Q: The target is a DUF1801 domain-containing protein from an uncultured Litoreibacter species: MLDMTLTTLPAVFDDMPEAEAATLLEARDLIYAEAARLGVGPLEETLKWGQPSVVPPKKSGTTIRLGLLGGKAALFVHCQTTIIDQARELFGGVAEFSGNRALVLGGDPRATTHVICAALTYYQKR

The starting binder is a nanobody: QVQLQESGGGLVQAGGSLRLSCTTSGLTLSKYYLSWFRQAPGEEREFVGAIVVLVDKTDYADSVKGRFTISRDNAKNTFYLQMNSLKTEDTAVYYCAARLIYILSDSEDDYYWGQGTQVTVSS

Predicted structure:
């Protein structure tokens, strides 16, 4: 179990609706689990433009932001990546995406894992 | 209902100082990304600086670093922009703004905005 009082993100999520906070904390746990599986680290938790963010090493991946979009727990990725466009092609019928940056959480968990893994390894060549 | 109101604008000589206040209602400062923007005539609105009270972290545009400081008074639901060493290029309408720190946003639509206060720096 991660100690939520030692990082920035748990404090930020204490003020949002409880169900959405729980969803975002589960996504945060999945980010760490997938980073460990992929050998990506260390991860940094911070605020990017005042938005909760998990930042992988610059040689490995790109920032994942976590928060609410239209009242629902969501992940944001960098606007210059192709992550969301590719995930929409694979999961658009079973998960909700918005623009080229957002995955709305709560749909098919395979979409969530795909987006997280793609972000964590975005700068690693195949 | 969230409302923000700037005050403290005015005319000041270059090299001088001015303190702007943003009085808020309908919000708890610690839940918000509290920011200052400015807009000079004929220009787009530009970021000046911000504070996240929850984690006591500030950020500033390069053009104002070292001269401007953001602070707050939680009891008064007010945050401030202290402007020192003012230059004529700091002349603009200054806006305070607030956005919930957990809202994912690329746009001004997710901010609450004040009405603006004029700051004029004369040489």
């Amino acid at each position: 179990m991660l100690d939520m009082t030692l990082t920035t993100l748990p404090a930020v999520f204490d003020d949002m609706p409880e169900a959405e906070a729980a969803t975002l904390l589960e996504a945060r746990d999945l980010i760490y689990a997938e980073a460990a599986r992929l050998g990506v680290g260390p991860l940094e938790e911070t605020l990017k433009w005042g938005q909760p963010s998990v930042v992988p090493p610059k040689k490995s991946g790109t920032t994942i932001r976590l928060g609410l979009l239209g009242g629902k727990a969501a992940l944001f990725v960098h606007c210059q990546t192709t992550i969301i466009d590719q995930a929409r092609e694979l999961f658009g019928g079973v998960a909700e995406f918005s623009g080229n940056r957002a995955l709305v959480l709560g749909g098919d968990p395979r979409a969530t894992t795909h987006v997280i893994c793609a972000a964590l390894t975005y700068y690693q060549k195949r | 209902q969230v409302q923000l109101q700037e005050s403290g604008g005015g005319l000041v000589q270059a090299g001088g100082s001015l303190r702007l206040s943003c009085t808020t209602s309908g919000l708890t400062l610690s839940k918000y990304y509290l920011s200052w923007f400015r807009q000079a005539p004929g220009e787009e609105r530009e970021f000046v600086g911000a504070i996240v009270v929850l984690v006591d972290k500030t950020d500033y545009a390069d053009s104002v670093k070292g001269r401007f400081t953001i602070s707050r008074d939680n009891a008064k639901n007010t945050f401030y922009l202290q402007m020192n060493s003012l230059k004529t290029e700091d002349t603009a309408v200054y806006y305070c703004a607030a956005r919930l720190i957990y809202i994912l946003s690329d746009s001004e639509d997710d901010y609450y905005w004040g009405q603006g206060t004029q700051v004029t720096v004369s040489s």

Where do they meet?

A: The site spans a helical stretch around target Val12, a turn at Trp49 and Gly50, and strands carrying Leu47 and Leu68. The binder's CDR1 and CDR2 cover the helix and turn, while CDR3 pairs its backbone with target Leu68. Numbering is sequential along each chain, with no antibody scheme. All structures, gains, losses and neutral effects here are computed estimates, not measurements.

Q: Is Tyr33→Phe/Val52→Thr a stronger binder, a weaker one, or no different?

A: A stronger binder, as predicted, and it becomes the running best. Binder Phe33 lies against target Trp49 and Gly50 as tyrosine does, and Thr52 keeps valine's contact with target Leu47. Binder Val55 also reaches Leu47, while Leu54 eases off target Val12. The tyrosine hydroxyl seems dispensable, but neither change can take sole credit.

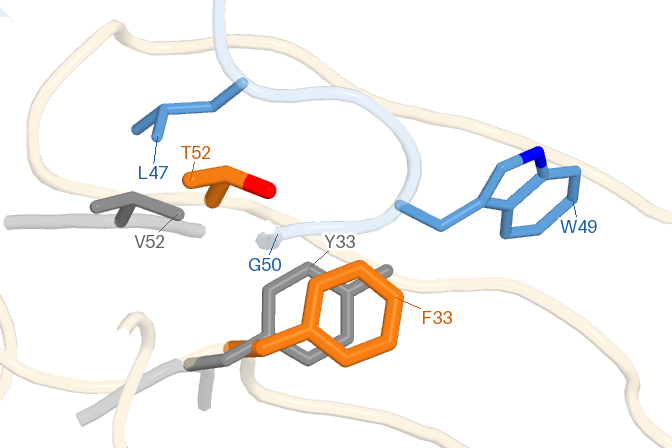
Tyr33→Phe/Val52→Thr, with old side chains gray, new ones orange, and target Leu47, Trp49 and Gly50 blue. Each close-up shows one of several predicted models, with close polar atoms joined by dashes; the discussion ignores those that don't recur across predictions.

Q: Imagine the running best with only Asp110→Tyr. How does its affinity compare?

A: Predicted affinity is roughly unchanged, so Asp110 stays. This CDR3 aspartate has no stable target contact, and tyrosine only grazes target Gly70, while binder Leu104 loses target Arg65. The position is probably too peripheral for a ring to help.

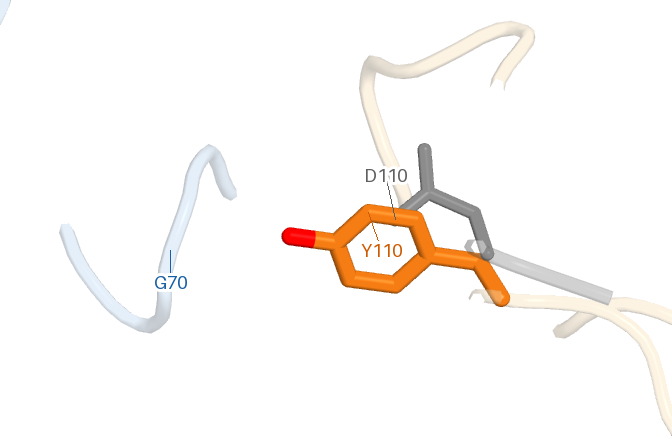
Asp110→Tyr beside target Gly70.

Q: Does Lys57→Trp/Arg99→Tyr/Tyr102→Leu improve binding?

A: No, predicted binding is far worse, and the variant cannot be placed reliably. In the running best, Lys57 in CDR2 only brushes target Leu47. In CDR3, Arg99 hydrogen-bonds to the backbone of target Trp49, and Tyr102 rests against target Val12, Asp15, Met16 and Leu68. Disturbing those two is the likelier cause.

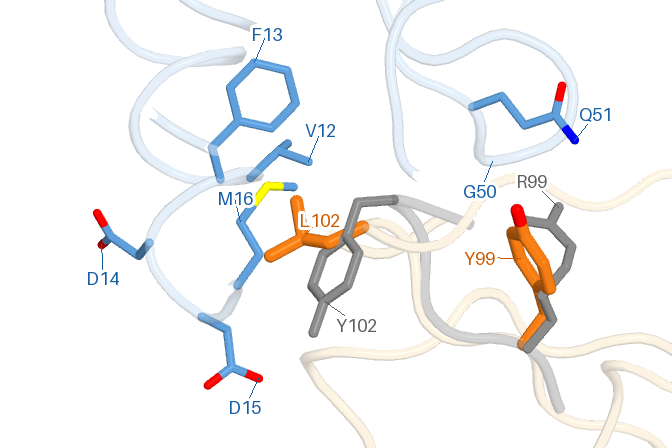
Tyr102→Leu and Arg99→Tyr, overlaid on the earlier pose, near target Val12, Asp15, Met16 and Gly50.

Q: Should I prioritize Ile101→Ala/Leu104→Lys?

A: No, expected binding falls sharply, with no dependable complex. Binder Ile101 normally covers target Val12, and Leu104 sits on a largely nonpolar strand surface including target Leu66, Ala74 and Phe76. Alanine plausibly leaves a gap, while lysine would put a charge on that surface near target Arg65.

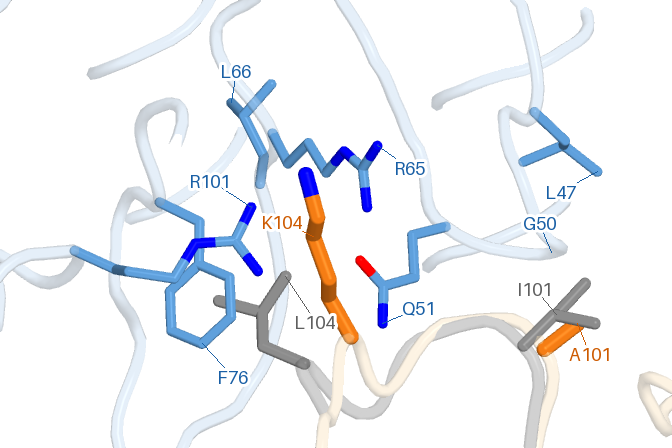
Ile101→Ala/Leu104→Lys, overlaid on the earlier pose, near target Leu47, Arg65, Leu66 and Phe76.

Q: Where does Phe33→Gln/Ser105→Ala/Asp106→Asn fall: stronger, weaker or unchanged?

A: Weaker, by prediction, so it is set aside. Binder Gln33 trades ring packing for a hydrogen bond to the backbone of target Trp49. In CDR3, Ala105 stays marginal, and Asn106 meets target Leu69 but lacks aspartate's salt bridge to target Arg101. New contacts elsewhere, including a salt bridge from binder Lys31 to target Asp14, apparently fail to compensate.

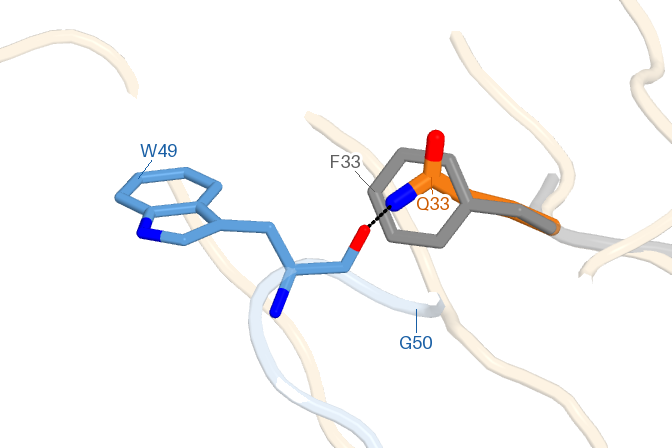
Phe33→Gln beside target Trp49 and Gly50.

Q: Suppose the only change is Arg99→Asn. What happens to affinity?

A: Modelled affinity is much lower, and no trustworthy binding arrangement emerges. Asparagine can donate hydrogen bonds, but is probably too short to reach the backbone of target Trp49 as arginine does.

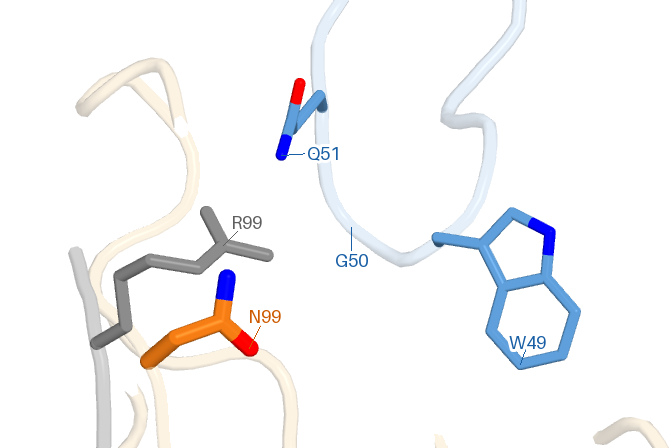
Arg99→Asn with target Trp49, Gly50 and Gln51.

Q: Is binding improved by Arg99→Ile/Tyr102→Asn/Ser105→Tyr?

A: No, it is predicted to be far worse, with no clear placement. Isoleucine cannot supply arginine's side-chain hydrogen bond, and asparagine offers less packing surface than Tyr102. Binder Ser105 only skims target Gln51 and Phe76, and the effect of tyrosine there cannot be separated out.

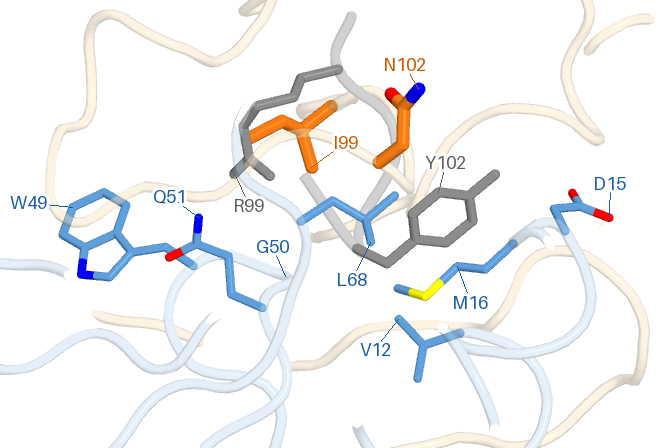
Tyr102→Asn and Arg99→Ile near target Val12, Met16, Trp49 and Leu68.

Q: Does Leu54→Pro deserve priority?

A: No, computed binding falls. In CDR2, Leu54 lightly touches target Val12 and Leu47, whereas proline holds no lasting contact. It may also restrict the loop's shape.

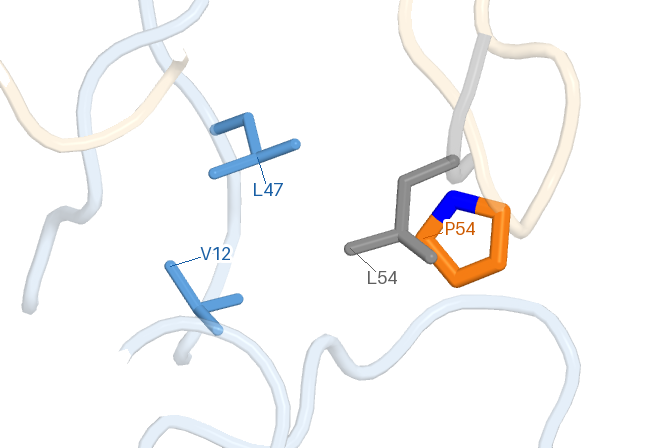
Leu54→Pro near target Val12 and Leu47.

Q: How would you classify Arg99→Phe/Tyr102→Trp: stronger, weaker or unchanged?

A: Much weaker in the prediction, with no credible docking. Phenylalanine has no side-chain donor for the backbone of target Trp49, and tryptophan may fit poorly beside target Met16 and Leu68. Losing Arg99 could be enough by itself.

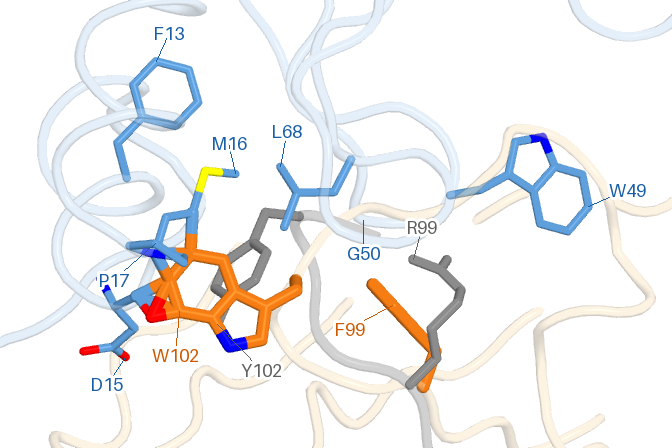
Arg99→Phe/Tyr102→Trp among target Asp15, Met16, Trp49 and Leu68.

Q: Picture a variant differing only by Ile101→Leu. How does it compare?

A: It has higher predicted affinity and becomes the running best. Binder Leu101 keeps target Val12 and adds Gly50, while binder Lys57 gains a hydrogen bond to the backbone of target Leu47. Moving the side chain's branch outward seems to let the same nonpolar bulk fit better between helix and turn.

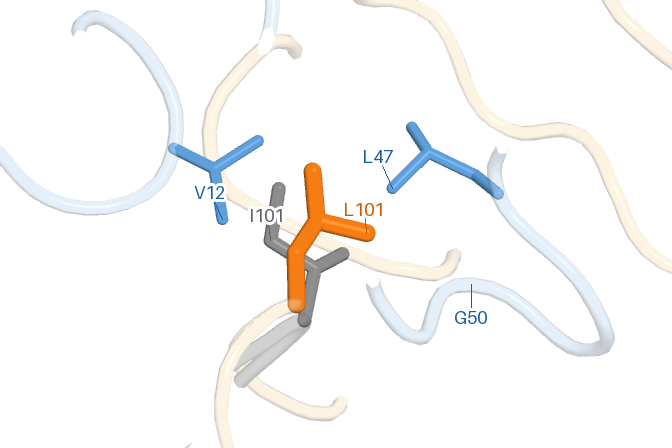
Ile101→Leu with target Val12, Leu47 and Gly50.

Q: Does Leu101→Val/Ser105→Thr/Tyr111→Gly help binding?

A: No, modelled binding is far worse, and the complex is uncertain. Valine may be too short to span target Val12 and Gly50. Binder Ser105 and Tyr111 only graze target Leu69 and Trp49, respectively, though glycine could loosen CDR3.

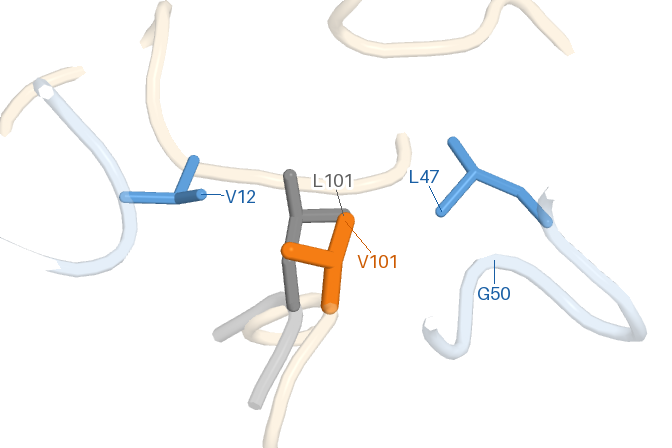
Leu101→Val with target Val12, Leu47 and Gly50.

Q: When choosing binders to make, should I favor Leu54→Phe/Leu100→Lys/Asp109→Glu?

A: Yes, expected binding rises, and this becomes the running best. Where binder Leu54 meets target Ala11, phenylalanine spreads across Thr8, Ala11, Val12 and Leu47. In CDR3, Lys100 turns an unengaged position into a salt bridge with target Asp15, while position 109 stays out of contact. The broader packing and charge pairing may both contribute, outweighing the loss of binder Lys57's hydrogen bond and Leu104's contact with target Arg65.

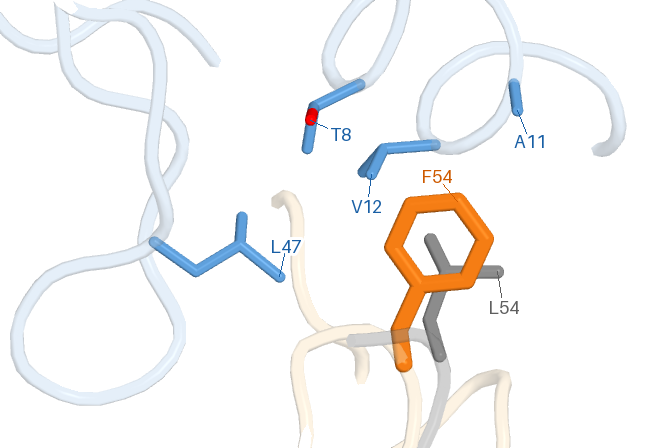
Leu54→Phe beside target Thr8, Ala11, Val12 and Leu47.

Q: Stronger, weaker or unchanged for Phe33→Ser/Asp59→Thr/Tyr102→Glu?

A: Far weaker, as computed, without a reliable bound structure. Binder Phe33 and CDR2's Asp59 both lie against target Trp49, which serine would probably cover poorly. Glutamate at 102 also removes a ring and would bring negative charge toward target Asp15.

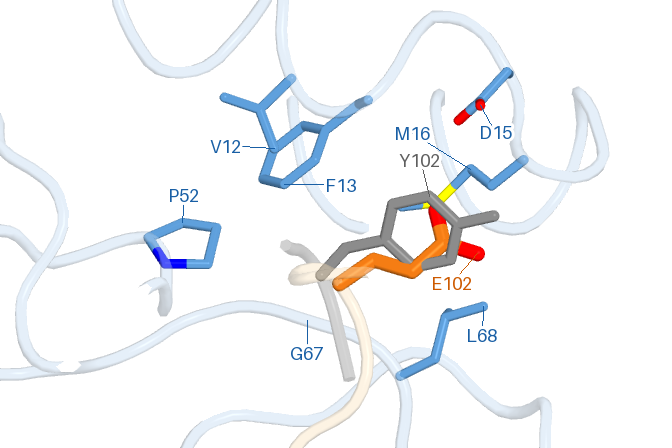
Tyr102→Glu, overlaid on the earlier pose, near target Val12, Asp15, Met16 and Leu68.

Q: How would affinity compare with just Tyr102→Arg/Leu104→Phe?

A: It is predicted to be much lower, with no convincing fit. Both original residues form backbone hydrogen bonds with target Leu68. Other side chains could allow those bonds in principle, but a charge at 102 or a larger ring at 104 may upset the packing that supports them.

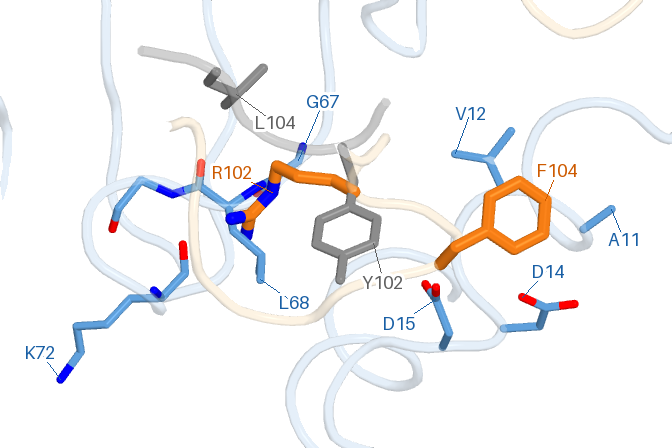
Tyr102→Arg/Leu104→Phe, overlaid on the earlier pose, near target Val12, Asp15, Gly67 and Leu68.

Q: Does Arg99→Thr improve binding?

A: No, predicted binding is far worse, and the binder finds no assured position. In the running best, Arg99 hydrogen-bonds to the backbones of both target Trp49 and Gly50. Threonine, like asparagine, is polar but presumably lacks the reach.

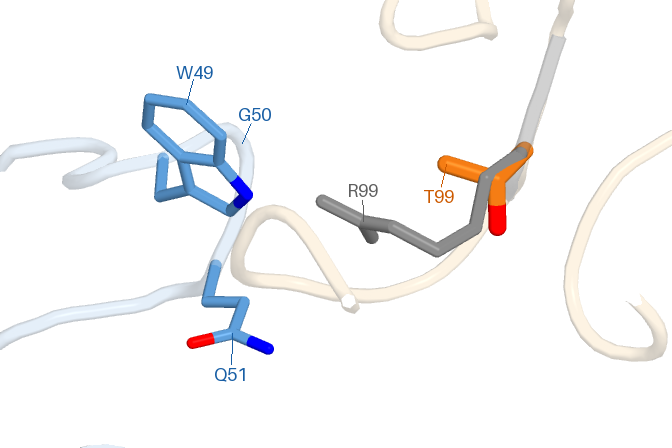
Arg99→Thr, overlaid on the earlier pose, with target Trp49, Gly50 and Gln51.

Q: Which design comes out best overall?

A: The one carrying Tyr33→Phe/Val52→Thr/Leu54→Phe/Leu100→Lys/Ile101→Leu/Asp109→Glu. It has a confidently modelled interface and is predicted to bind far better than the start.

Its sequence is: QVQLQESGGGLVQAGGSLRLSCTTSGLTLSKYFLSWFRQAPGEEREFVGAITVFVDKTDYADSVKGRFTISRDNAKNTFYLQMNSLKTEDTAVYYCAARKLYILSDSEEDYYWGQGTQVTVSS

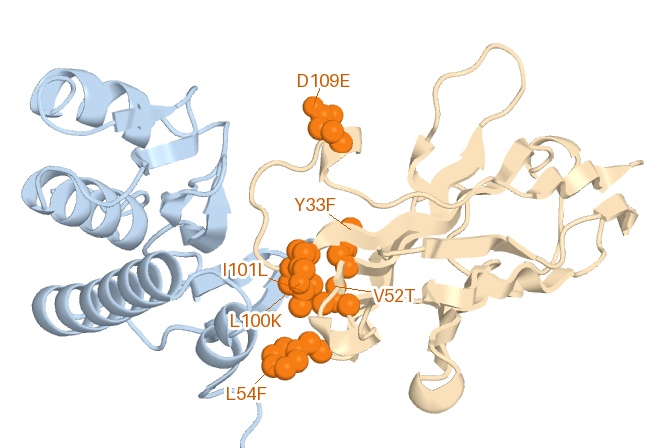
The final complex, with the target pale blue, the binder pale orange, and side chains that differ from the start as orange spheres.

Q: What does this target want from a binder?

A: The predictions most directly favor arginine at binder position 99, reaching the backbone of the target's Trp49 turn, and leucine at 101, spanning target Val12 and Gly50. They also favor keeping binder Tyr102 and Leu104 along the target's Leu68 strand, an aromatic ring at 33 against target Trp49, a broad nonpolar side chain at 54 on the helix, and a positive charge at 100 near target Asp15. Those preferences rest largely on combined changes and are less certain.

The predictions argue against replacing Arg99 or putting proline at 54 and, more tentatively, against nonaromatic polar residues at 33, substitutes for Tyr102, and charge or extra bulk at 104.